Client: A tryptophan sits in the middle of this site, with another on either side along a helical stretch. It belongs to a LAGLIDADG homing endonuclease from Flavobacteriaceae, or possibly one domain of it.

The target sequence is: MGIKNQRPHLSSLETGWNKFWKDFWSGTKPTIEASWCKTGRINQGLKTKITISINSIISHHRTKFKIGKTGDAYIRGDKKDYRNDYHFMYLLYKSKSSSYVSELEEHYIEKYMKSHPKANQNKRVRAPGKKMYSYDGYYYLYIVCTDE

The starting minibinder, 71 residues long, is: HLSLEEALEESAEDLKEHRRRVEELGQRIADAVMRGEMTEEEGIRLFRRIFGEEYVPGFREILEEYREANQ

The predicted pose of the binder on its target:
């Protein structure tokens, strides 16, 4: 006679999925820092500014970092390994040209894999090309890093 | 011509929809296995590819819960 759960199978399944998704989404997205973001055509002056930015960032975040690109920083920062391992995502450069961003990504991954082989977490210089979706019409170069 | 702040606010709403779609995808794989549209092994392989190896044990538990619920 008691009022029983009127969702017999869904109630059980909802509990199992609720626990699963809580664990899956656990962790905290890196804080996105956009004040360092540059724009414009790629030239030596721009590369110098971005290099200075990266060197400043990794001097304060020495343990590990990873360089990447994205069309949507909030979604990219929501990756499980980013939520687990990184505390900041600095936006370094934006462009309406995905090829400009890809060129800089390749350049900086190669540079910092050589100069910081322990701290840099990139595993390869060039990722297989997939079309990036852009939320706001821009593509971003970024660096994710730990707080120390 | 959205400001950076406005773009970030819109991206936050996009993130909520993204997470919902990811959860829906996981649900659809389990449903497809239970309806016989794919075998359990095929479902686990697809789930591993999309969600990662570390979440396969939890997915197996969910499939077992589906089976117990259907007894």
């Amino acid at each position: 006679m008691g009022i029983k759960n009127q969702r017999p199978h869904l109630s059980s399944l909802e509990t199992g999925w609720n626990k699963f998704w809580k664990d899956f989404w656990s962790g905290t997205k890196p804080t996105i820092e956009a004040s360092w973001c540059k724009t414009g055509r790629i030239n030596q002056g721009l590369k110098t500014k971005i290099t200075i930015s990266i060197n400043s960032i990794i001097s304060h975040h020495r343990t590990k970092f990873k360089i990447g690109k994205t069309g949507d920083a909030y979604i990219r920062g929501d990756k499980k390994d980013y939520r687990n391992d990184y505390h900041f995502m600095y936006l370094l450069y934006k462009s309406k040209s995905s090829s400009y961003v890809s060129e800089l990504e390749e350049h900086y991954i190669e540079k910092y894999m050589k100069s910081h082989p322990k701290a840099n977490q990139n595993k390869r210089v060039r990722a297989p090309g997939k079309k990036m979706y852009s939320y706001d019409g821009y593509y971003y170069l970024y660096i994710v890093c730990t707080d120390e | 011509h959205l400001s950076l702040e406005e773009a970030l606010e819109e991206s936050a709403e996009d993130l909520k929809e993204h997470r919902r779609r990811v959860e829906e995808l996981g649900q659809r794989i389990a449903d497809a296995v239970m309806r016989g549209e794919m075998t359990e092994e095929e479902g686990i392989r697809l789930f591993r590819r999309i969600f990662g190896e570390e979440y396969v044990p939890g997915f197996r538990e969910i499939l077992e819960e589906y089976r117990e619920a259907n007894q």

Consultant: The central tryptophan is the target's Trp21, flanked by Trp17 and Trp25, with Phe20 and Phe24 alongside. The binder has three helices, and every substitution is made in its running best. The structures here are computed, and each verdict on binding is drawn from them, with nothing measured.

Client: What does Tyr55→Met in the third helix do?

Consultant: It scores above the starting design and becomes the running best. Methionine lies against the same target residues as tyrosine did: Phe20, Phe24 and Lys80. A slimmer, flexible side chain may settle more easily there. Elsewhere, binder Ala7 gains contact with the target's Asp136, and binder Ala12 and Leu15 with its Tyr74.

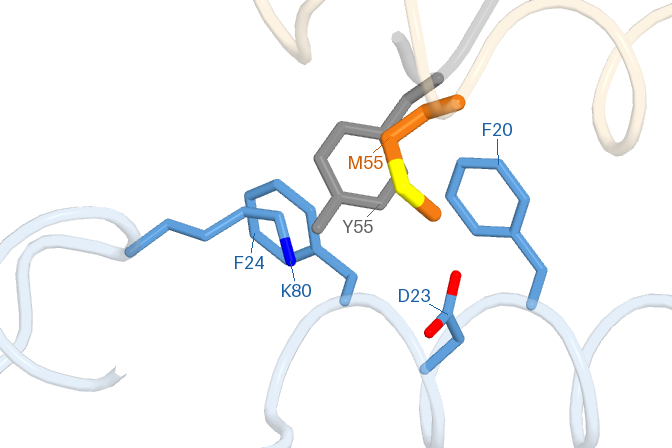
Tyr55→Met beside Phe20, Asp23, Phe24 and Lys80, with the old side chain gray, the new one orange and target residues blue. Each close-up shows one of several predicted models, with close polar atoms joined by dashes; a bond that most other predictions lack is treated as absent in the text.

Client: And Glu54→Asp, next door?

Consultant: The predicted effect is positive, so it is carried forward. In the running best, glutamate only rests against the target's Lys80, whereas aspartate forms a salt bridge. The shorter acid may place its charge better, apparently outweighing the loss of some first-helix contacts with the target's Asp72, Tyr74 and Asp136.

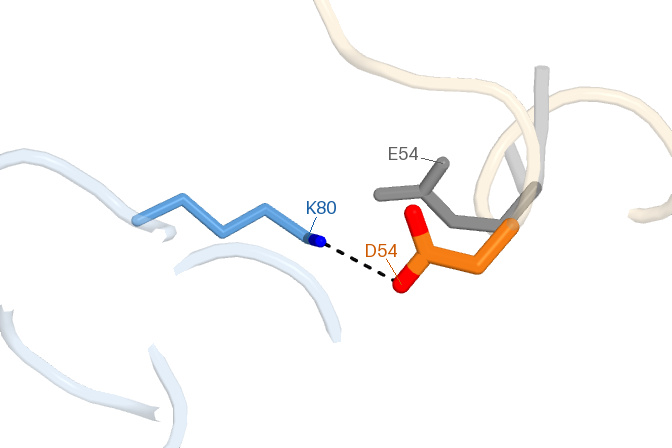
Glu54→Asp with the target's Lys80.

Client: How does Phe51→Tyr in the second helix fare?

Consultant: It scores far below the running best. Both rings contact the target's Trp21 and Phe24, but with tyrosine the binder shifts position. The added hydroxyl is probably hard to accommodate in such greasy surroundings.

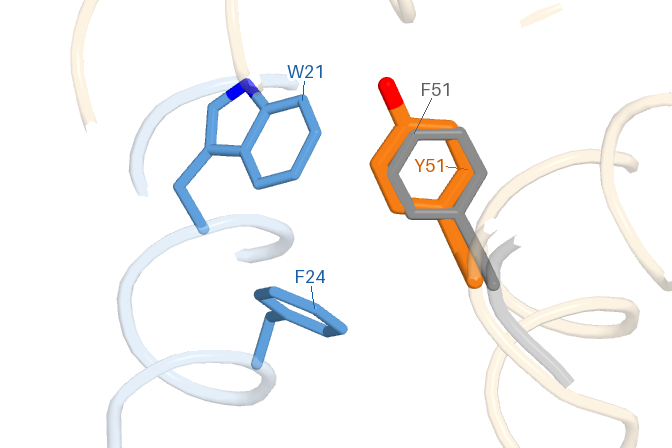
Phe51→Tyr with the target's Trp21 and Phe24.

Client: What about Leu15→Gln in the first helix?

Consultant: The predicted effect is strongly negative. Leucine nestles against the target's Tyr74 and Asp78, while the glutamine variant cannot be placed reliably. A polar amide is likely a poor replacement for the hydrocarbon covering that tyrosine.

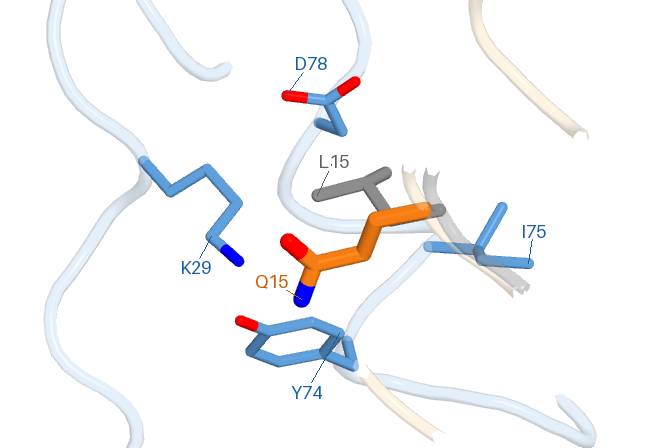
Leu15→Gln near the target's Lys29, Tyr74, Ile75 and Asp78.

Client: Where does Ile62→Lys in the third helix land?

Consultant: Far below the running best. Isoleucine fits against the target's Gly16 and Trp17, and with lysine no dependable binding arrangement emerges. Glycine has no side chain, so a neighbor can come very close, and a long, charged one probably suits that tight spot badly.

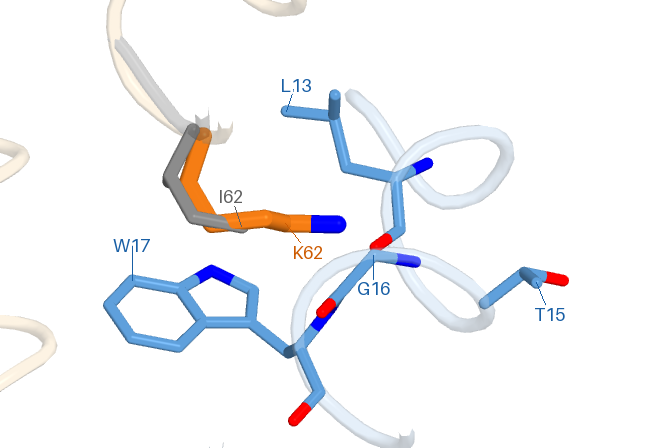
Ile62→Lys near the target's Leu13, Gly16 and Trp17.

Client: What happens with Gln27→Ser in the first helix?

Consultant: The predicted effect is about neutral, and glutamine stays. It leans on the target's Trp17, which serine only grazes, so that contact seems to contribute little.

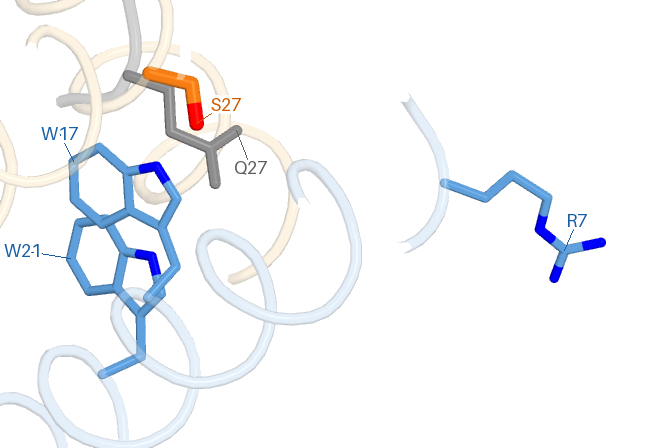
Gln27→Ser near the target's Arg7, Trp17 and Trp21.

Client: Suppose Glu23→Ala and Tyr66→Phe come together.

Consultant: That candidate scores far below the running best. Glu23 lies against the target's Trp21 and Trp25 and hydrogen-bonds to the latter; alanine keeps only Trp21. Tyr66 touches the target's Leu13 and hydrogen-bonds to its Trp17, while phenylalanine trades Trp17 for Pro8. Binder Phe59 also loses Trp17. Weaker engagement of the tryptophans is a plausible cause, but neither substitution can be singled out.

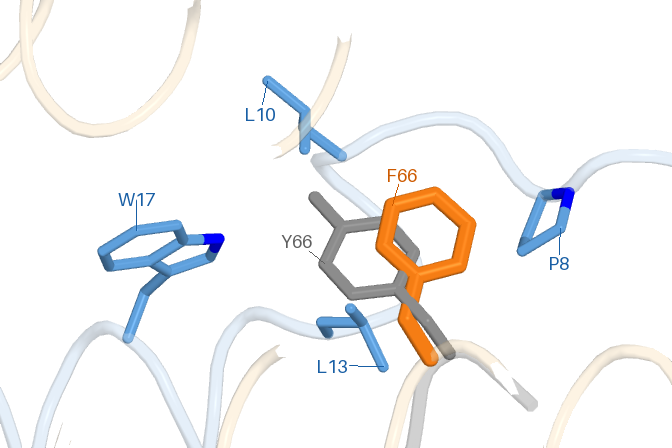
Tyr66→Phe near the target's Pro8, Leu10, Leu13 and Trp17.

Client: How about Arg19→Met, Val22→Ala, Gln27→Lys and Asp31→Leu, all in the first helix?

Consultant: Their combined predicted effect is heavily negative, and the binder's placement becomes uncertain. Arg19 normally covers the target's Trp25 and pairs with its Asp78, while Val22 meets its Phe24 and Trp25. Methionine cannot make that salt bridge, and alanine fills less space. Gln27 borders the target's Trp17, and Asp31 has no lasting contact. I suspect the first two changes, though none is isolated.

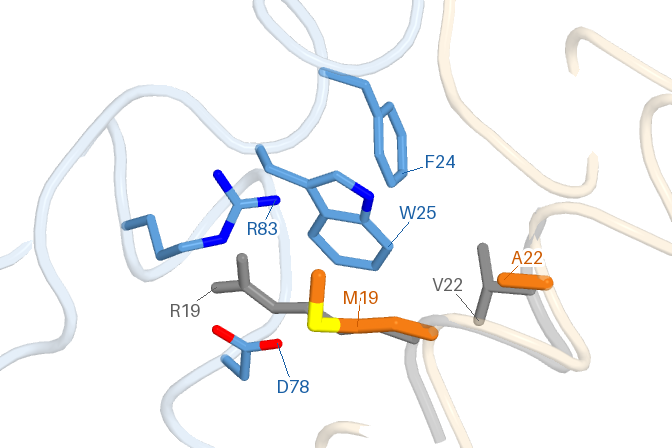
Val22→Ala and Arg19→Met with the target's Phe24, Trp25, Asp78 and Arg83.

Client: What comes of Ser11→Asp, Asp14→Lys, Met34→Glu and Tyr66→Trp?

Consultant: This candidate scores above the running best and replaces it, carrying all four forward. Asp14 sat near a like charge, the target's Asp72; lysine forms a salt bridge there and also lies along the target's Ile75 and Tyr135. Asp11 keeps serine's contact with the target's Tyr74. Position 34 has no steady partner either way, and Trp66 gives up tyrosine's contacts with the target's Leu13 and Trp17. Turning repulsion into attraction is the likeliest explanation, but the gain belongs to the group.

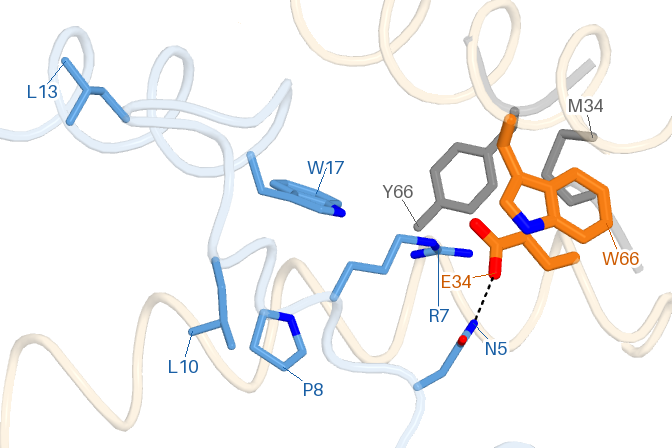
Tyr66→Trp and Met34→Glu near the target's Arg7, Pro8, Leu10, Leu13 and Trp17.

Client: What does Phe51→Tyr do in this new background?

Consultant: Its predicted effect is again sharply negative. The ring still meets the target's Trp21 and Phe24, but the binder moves and its Leu15 loses the target's Asp78. The repeat suggests that the hydroxyl itself is the problem.

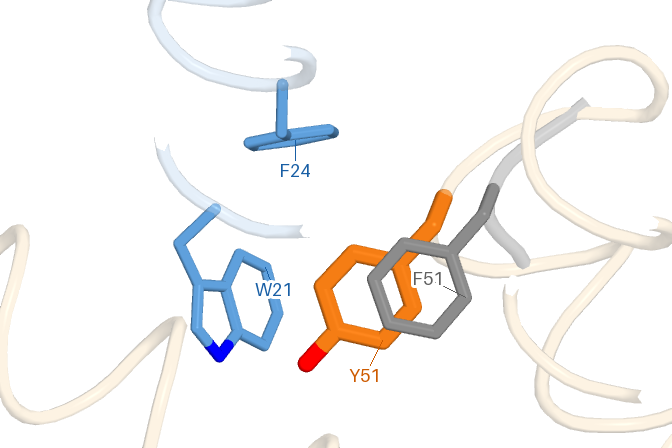
Phe51→Tyr beside the target's Trp21 and Phe24.

Client: And Phe51→Tyr together with Gln27→Leu, Asp31→Asn and Phe59→Tyr?

Consultant: The set scores far below the running best, with no trustworthy docking. Gln27 and Phe59 both contacted the target's Trp17, Phe51 met its Trp21 and Phe24, and Asp31 had no regular partner. Tyr51 is costly enough alone that the other three cannot be judged.

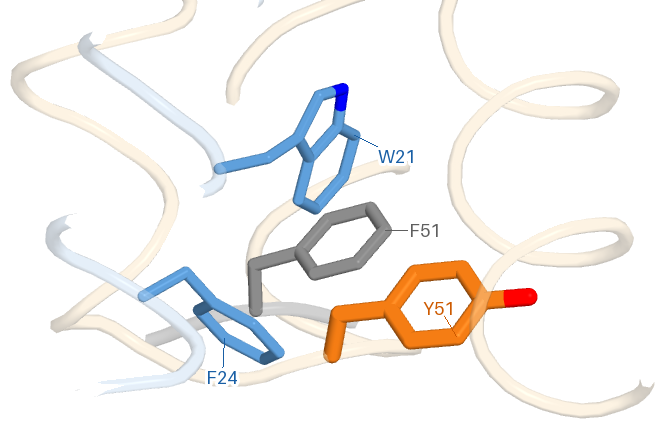
Phe51→Tyr shown against the target's Trp21 and Phe24.

Client: What of Lys14→Thr, Glu23→Ala and Glu34→Ser, plus Met38→Tyr in a loop?

Consultant: The predicted effect is large and negative, and the complex is no longer modelled with confidence. Threonine cannot reproduce lysine's salt bridge to the target's Asp72, nor alanine the glutamate's hydrogen bond to its Trp25. Positions 34 and 38 had no stable contacts, so those two polar losses are the natural suspects.

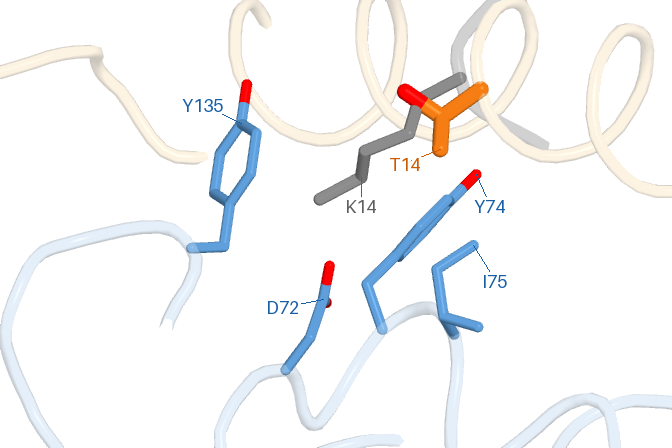
Lys14→Thr near the target's Asp72, Tyr74, Ile75 and Tyr135.

Client: How does Glu65→Asn in the third helix compare?

Consultant: It scores far below the running best. Glutamate only brushes the target's Gly16, asparagine holds no contact, and binder Val22 loses the target's Phe24. These small changes hardly explain the drop. Asparagine's poorer fit in helices might contribute.

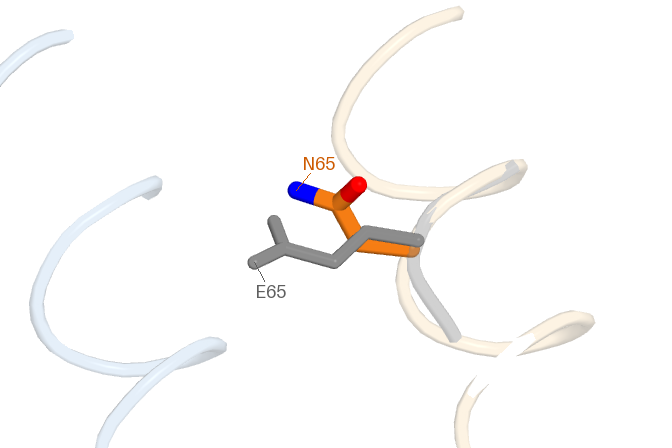
Glu65→Asn, with no target residue close enough to be drawn.

Client: What about Glu10→Val, Val22→Phe, Asp31→Ser and Met55→Trp?

Consultant: Together they have a strongly negative predicted effect and leave the binding position unresolved. Glu10 only skimmed the target's Tyr135, and Asp31 had no fixed partner. Val22 and Met55, however, both contact the target's Phe24, so two bulky rings may overcrowd it. That would agree with methionine scoring above tyrosine at 55, though it remains an inference.

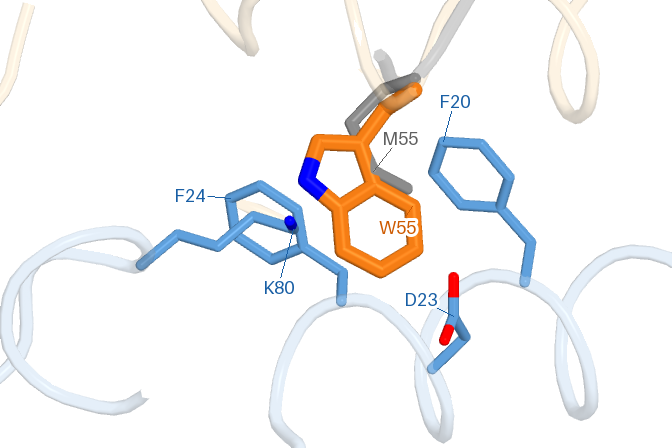
Met55→Trp near the target's Phe20, Asp23, Phe24 and Lys80.

Client: Suppose Phe51→Tyr is paired with Ala69→Leu in the third helix.

Consultant: The pair scores far below the running best. Leucine reaches the target's Pro8, where alanine had no steady contact, and Tyr51 keeps the target's Trp21 and Phe24. But the binder shifts, separating its Lys14 from the target's Asp72 and its Met55 from the target's Lys80. This resembles the shifts with Tyr51 alone, so it says little about leucine.

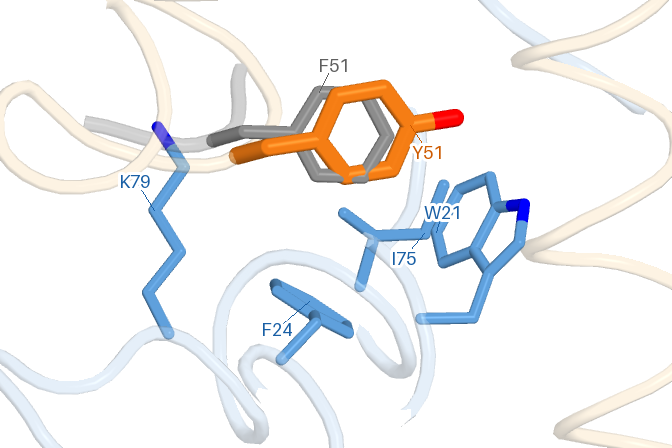
Phe51→Tyr with the target's Trp21, Phe24, Ile75 and Lys79.

Client: How do Asp11→Ala, Lys14→Asn, Asp31→Glu and Ile62→Leu fare?

Consultant: The predicted effect is steeply negative, with no credible placement of the binder. Asp11 touched the target's Tyr74, Lys14 paired with its Asp72, and Ile62 fitted against its Gly16, Trp17 and Phe20; Asp31 lacked a consistent contact. Removing the positive charge or reshaping the branch at 62 could each matter, and this candidate cannot separate them.

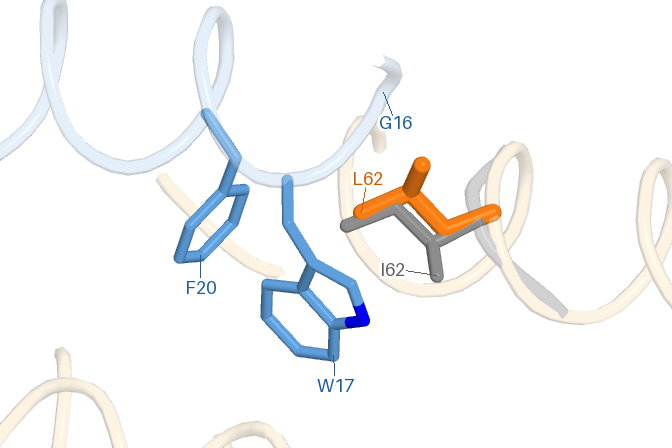
Ile62→Leu near the target's Gly16, Trp17 and Phe20.

Client: And Arg19→Lys by itself?

Consultant: It scores far below the running best. Arginine lies against the target's Trp25 and bridges to its Asp78, despite the like charge of its Arg83 nearby. Lysine keeps the charge, yet yields no convincing complex. The position probably needs arginine's reach and flat guanidinium group, which can rest on a ring while pairing with an acid.

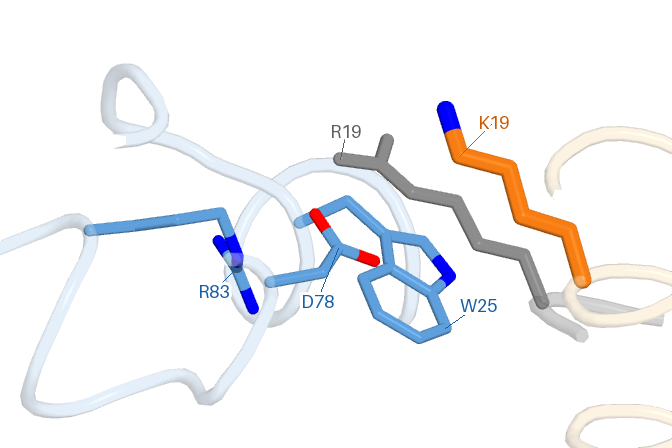
Arg19→Lys with the target's Trp25, Asp78 and Arg83.

Client: What does Leu25→Gln in the binder's first helix do alongside Ala69→Leu?

Consultant: The predicted effect is positive, and both enter the running best. Leu69 adds a nonpolar contact with the target's Pro8 that alanine lacked, although binder Ile62 loses the target's Phe20. Neither residue at binder position 25 steadily touches the target. The proline contact may explain the gain, but an indirect effect of glutamine is possible.

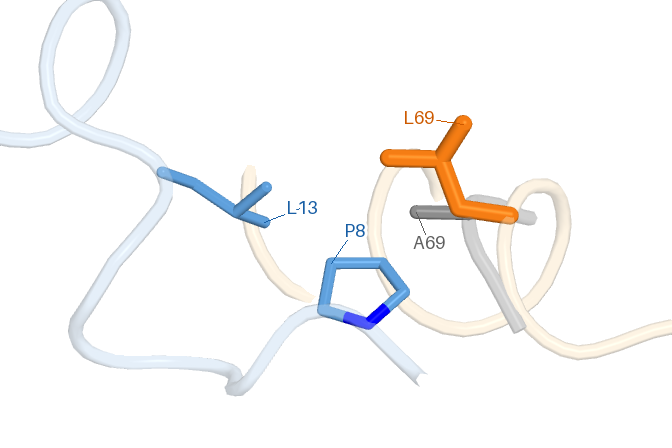
Ala69→Leu near the target's Pro8 and Leu13.

Client: How about Asp31→Ile in the first helix?

Consultant: It scores far below the running best. Either side chain only grazes the target's Ser11. Binder Ala30 and Val33 gain the target's Ser11 and Leu10, while binder Lys14 loses its Ile75 and binder Val22 its Phe24. The helix may be resettling, but the local contact does not account for the drop.

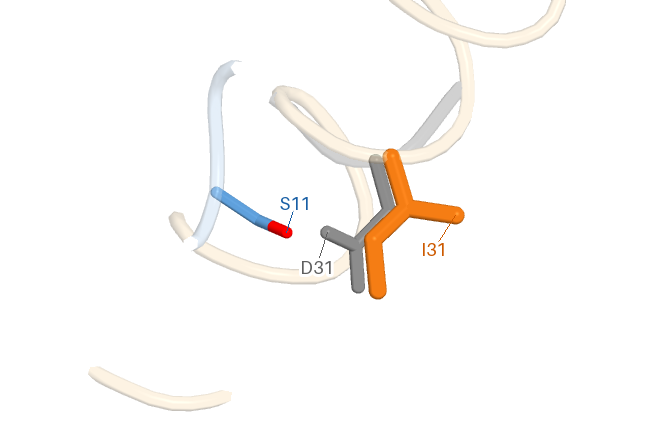
Asp31→Ile with the target's Ser11.

Client: Which design comes out best overall?

Consultant: The one combining Ser11→Asp, Asp14→Lys, Leu25→Gln, Met34→Glu, Glu54→Asp, Tyr55→Met, Tyr66→Trp and Ala69→Leu. It scores far above the start, with a confidently predicted interface. In this model, binder Glu34 hydrogen-bonds to the target's His9 and Leu10 backbone, and binder Trp66 to its Pro8 backbone, contacts absent when those substitutions first appeared.

Its sequence is: HLSLEEALEEDAEKLKEHRRRVEEQGQRIADAVERGEMTEEEGIRLFRRIFGEDMVPGFREILEEWRELNQ

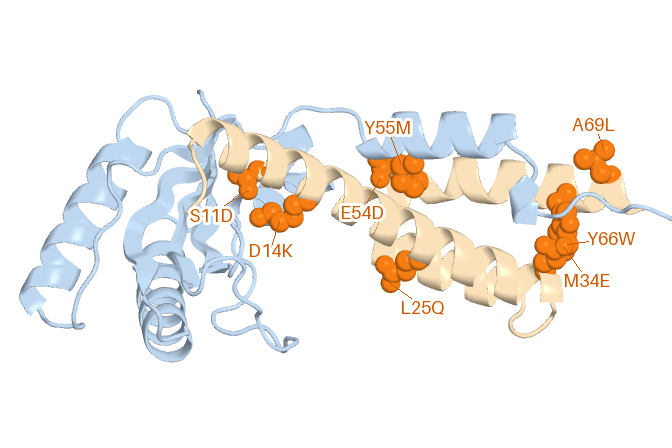
The whole final complex, with the target pale blue, the binder pale orange and side chains that differ from the start as orange spheres.

Client: So what does this target want from a binder?

Consultant: The predictions favor close nonpolar packing on its aromatic face: binder Phe51 against the target's Trp21 and Phe24, flexible Met55 against its Phe20 and Phe24, Ile62 against its Gly16 and Trp17, and Leu15 against its Tyr74. Around that, they favor matched charges, with binder Arg19 on the target's Asp78 and binder Asp54 on its Lys80. Support for Lys14 opposite the target's Asp72, Val22 and Glu23 at its Trp25, and Leu69 at its Pro8 comes only from grouped substitutions.

They disfavor a hydroxyl at binder position 51, glutamine at 15, lysine at 19 or 62, and possibly bulky rings at 22 and 55. Position 27 tolerates serine, but light contact is no guarantee of freedom: asparagine at 65 and isoleucine at 31 both carry large predicted costs.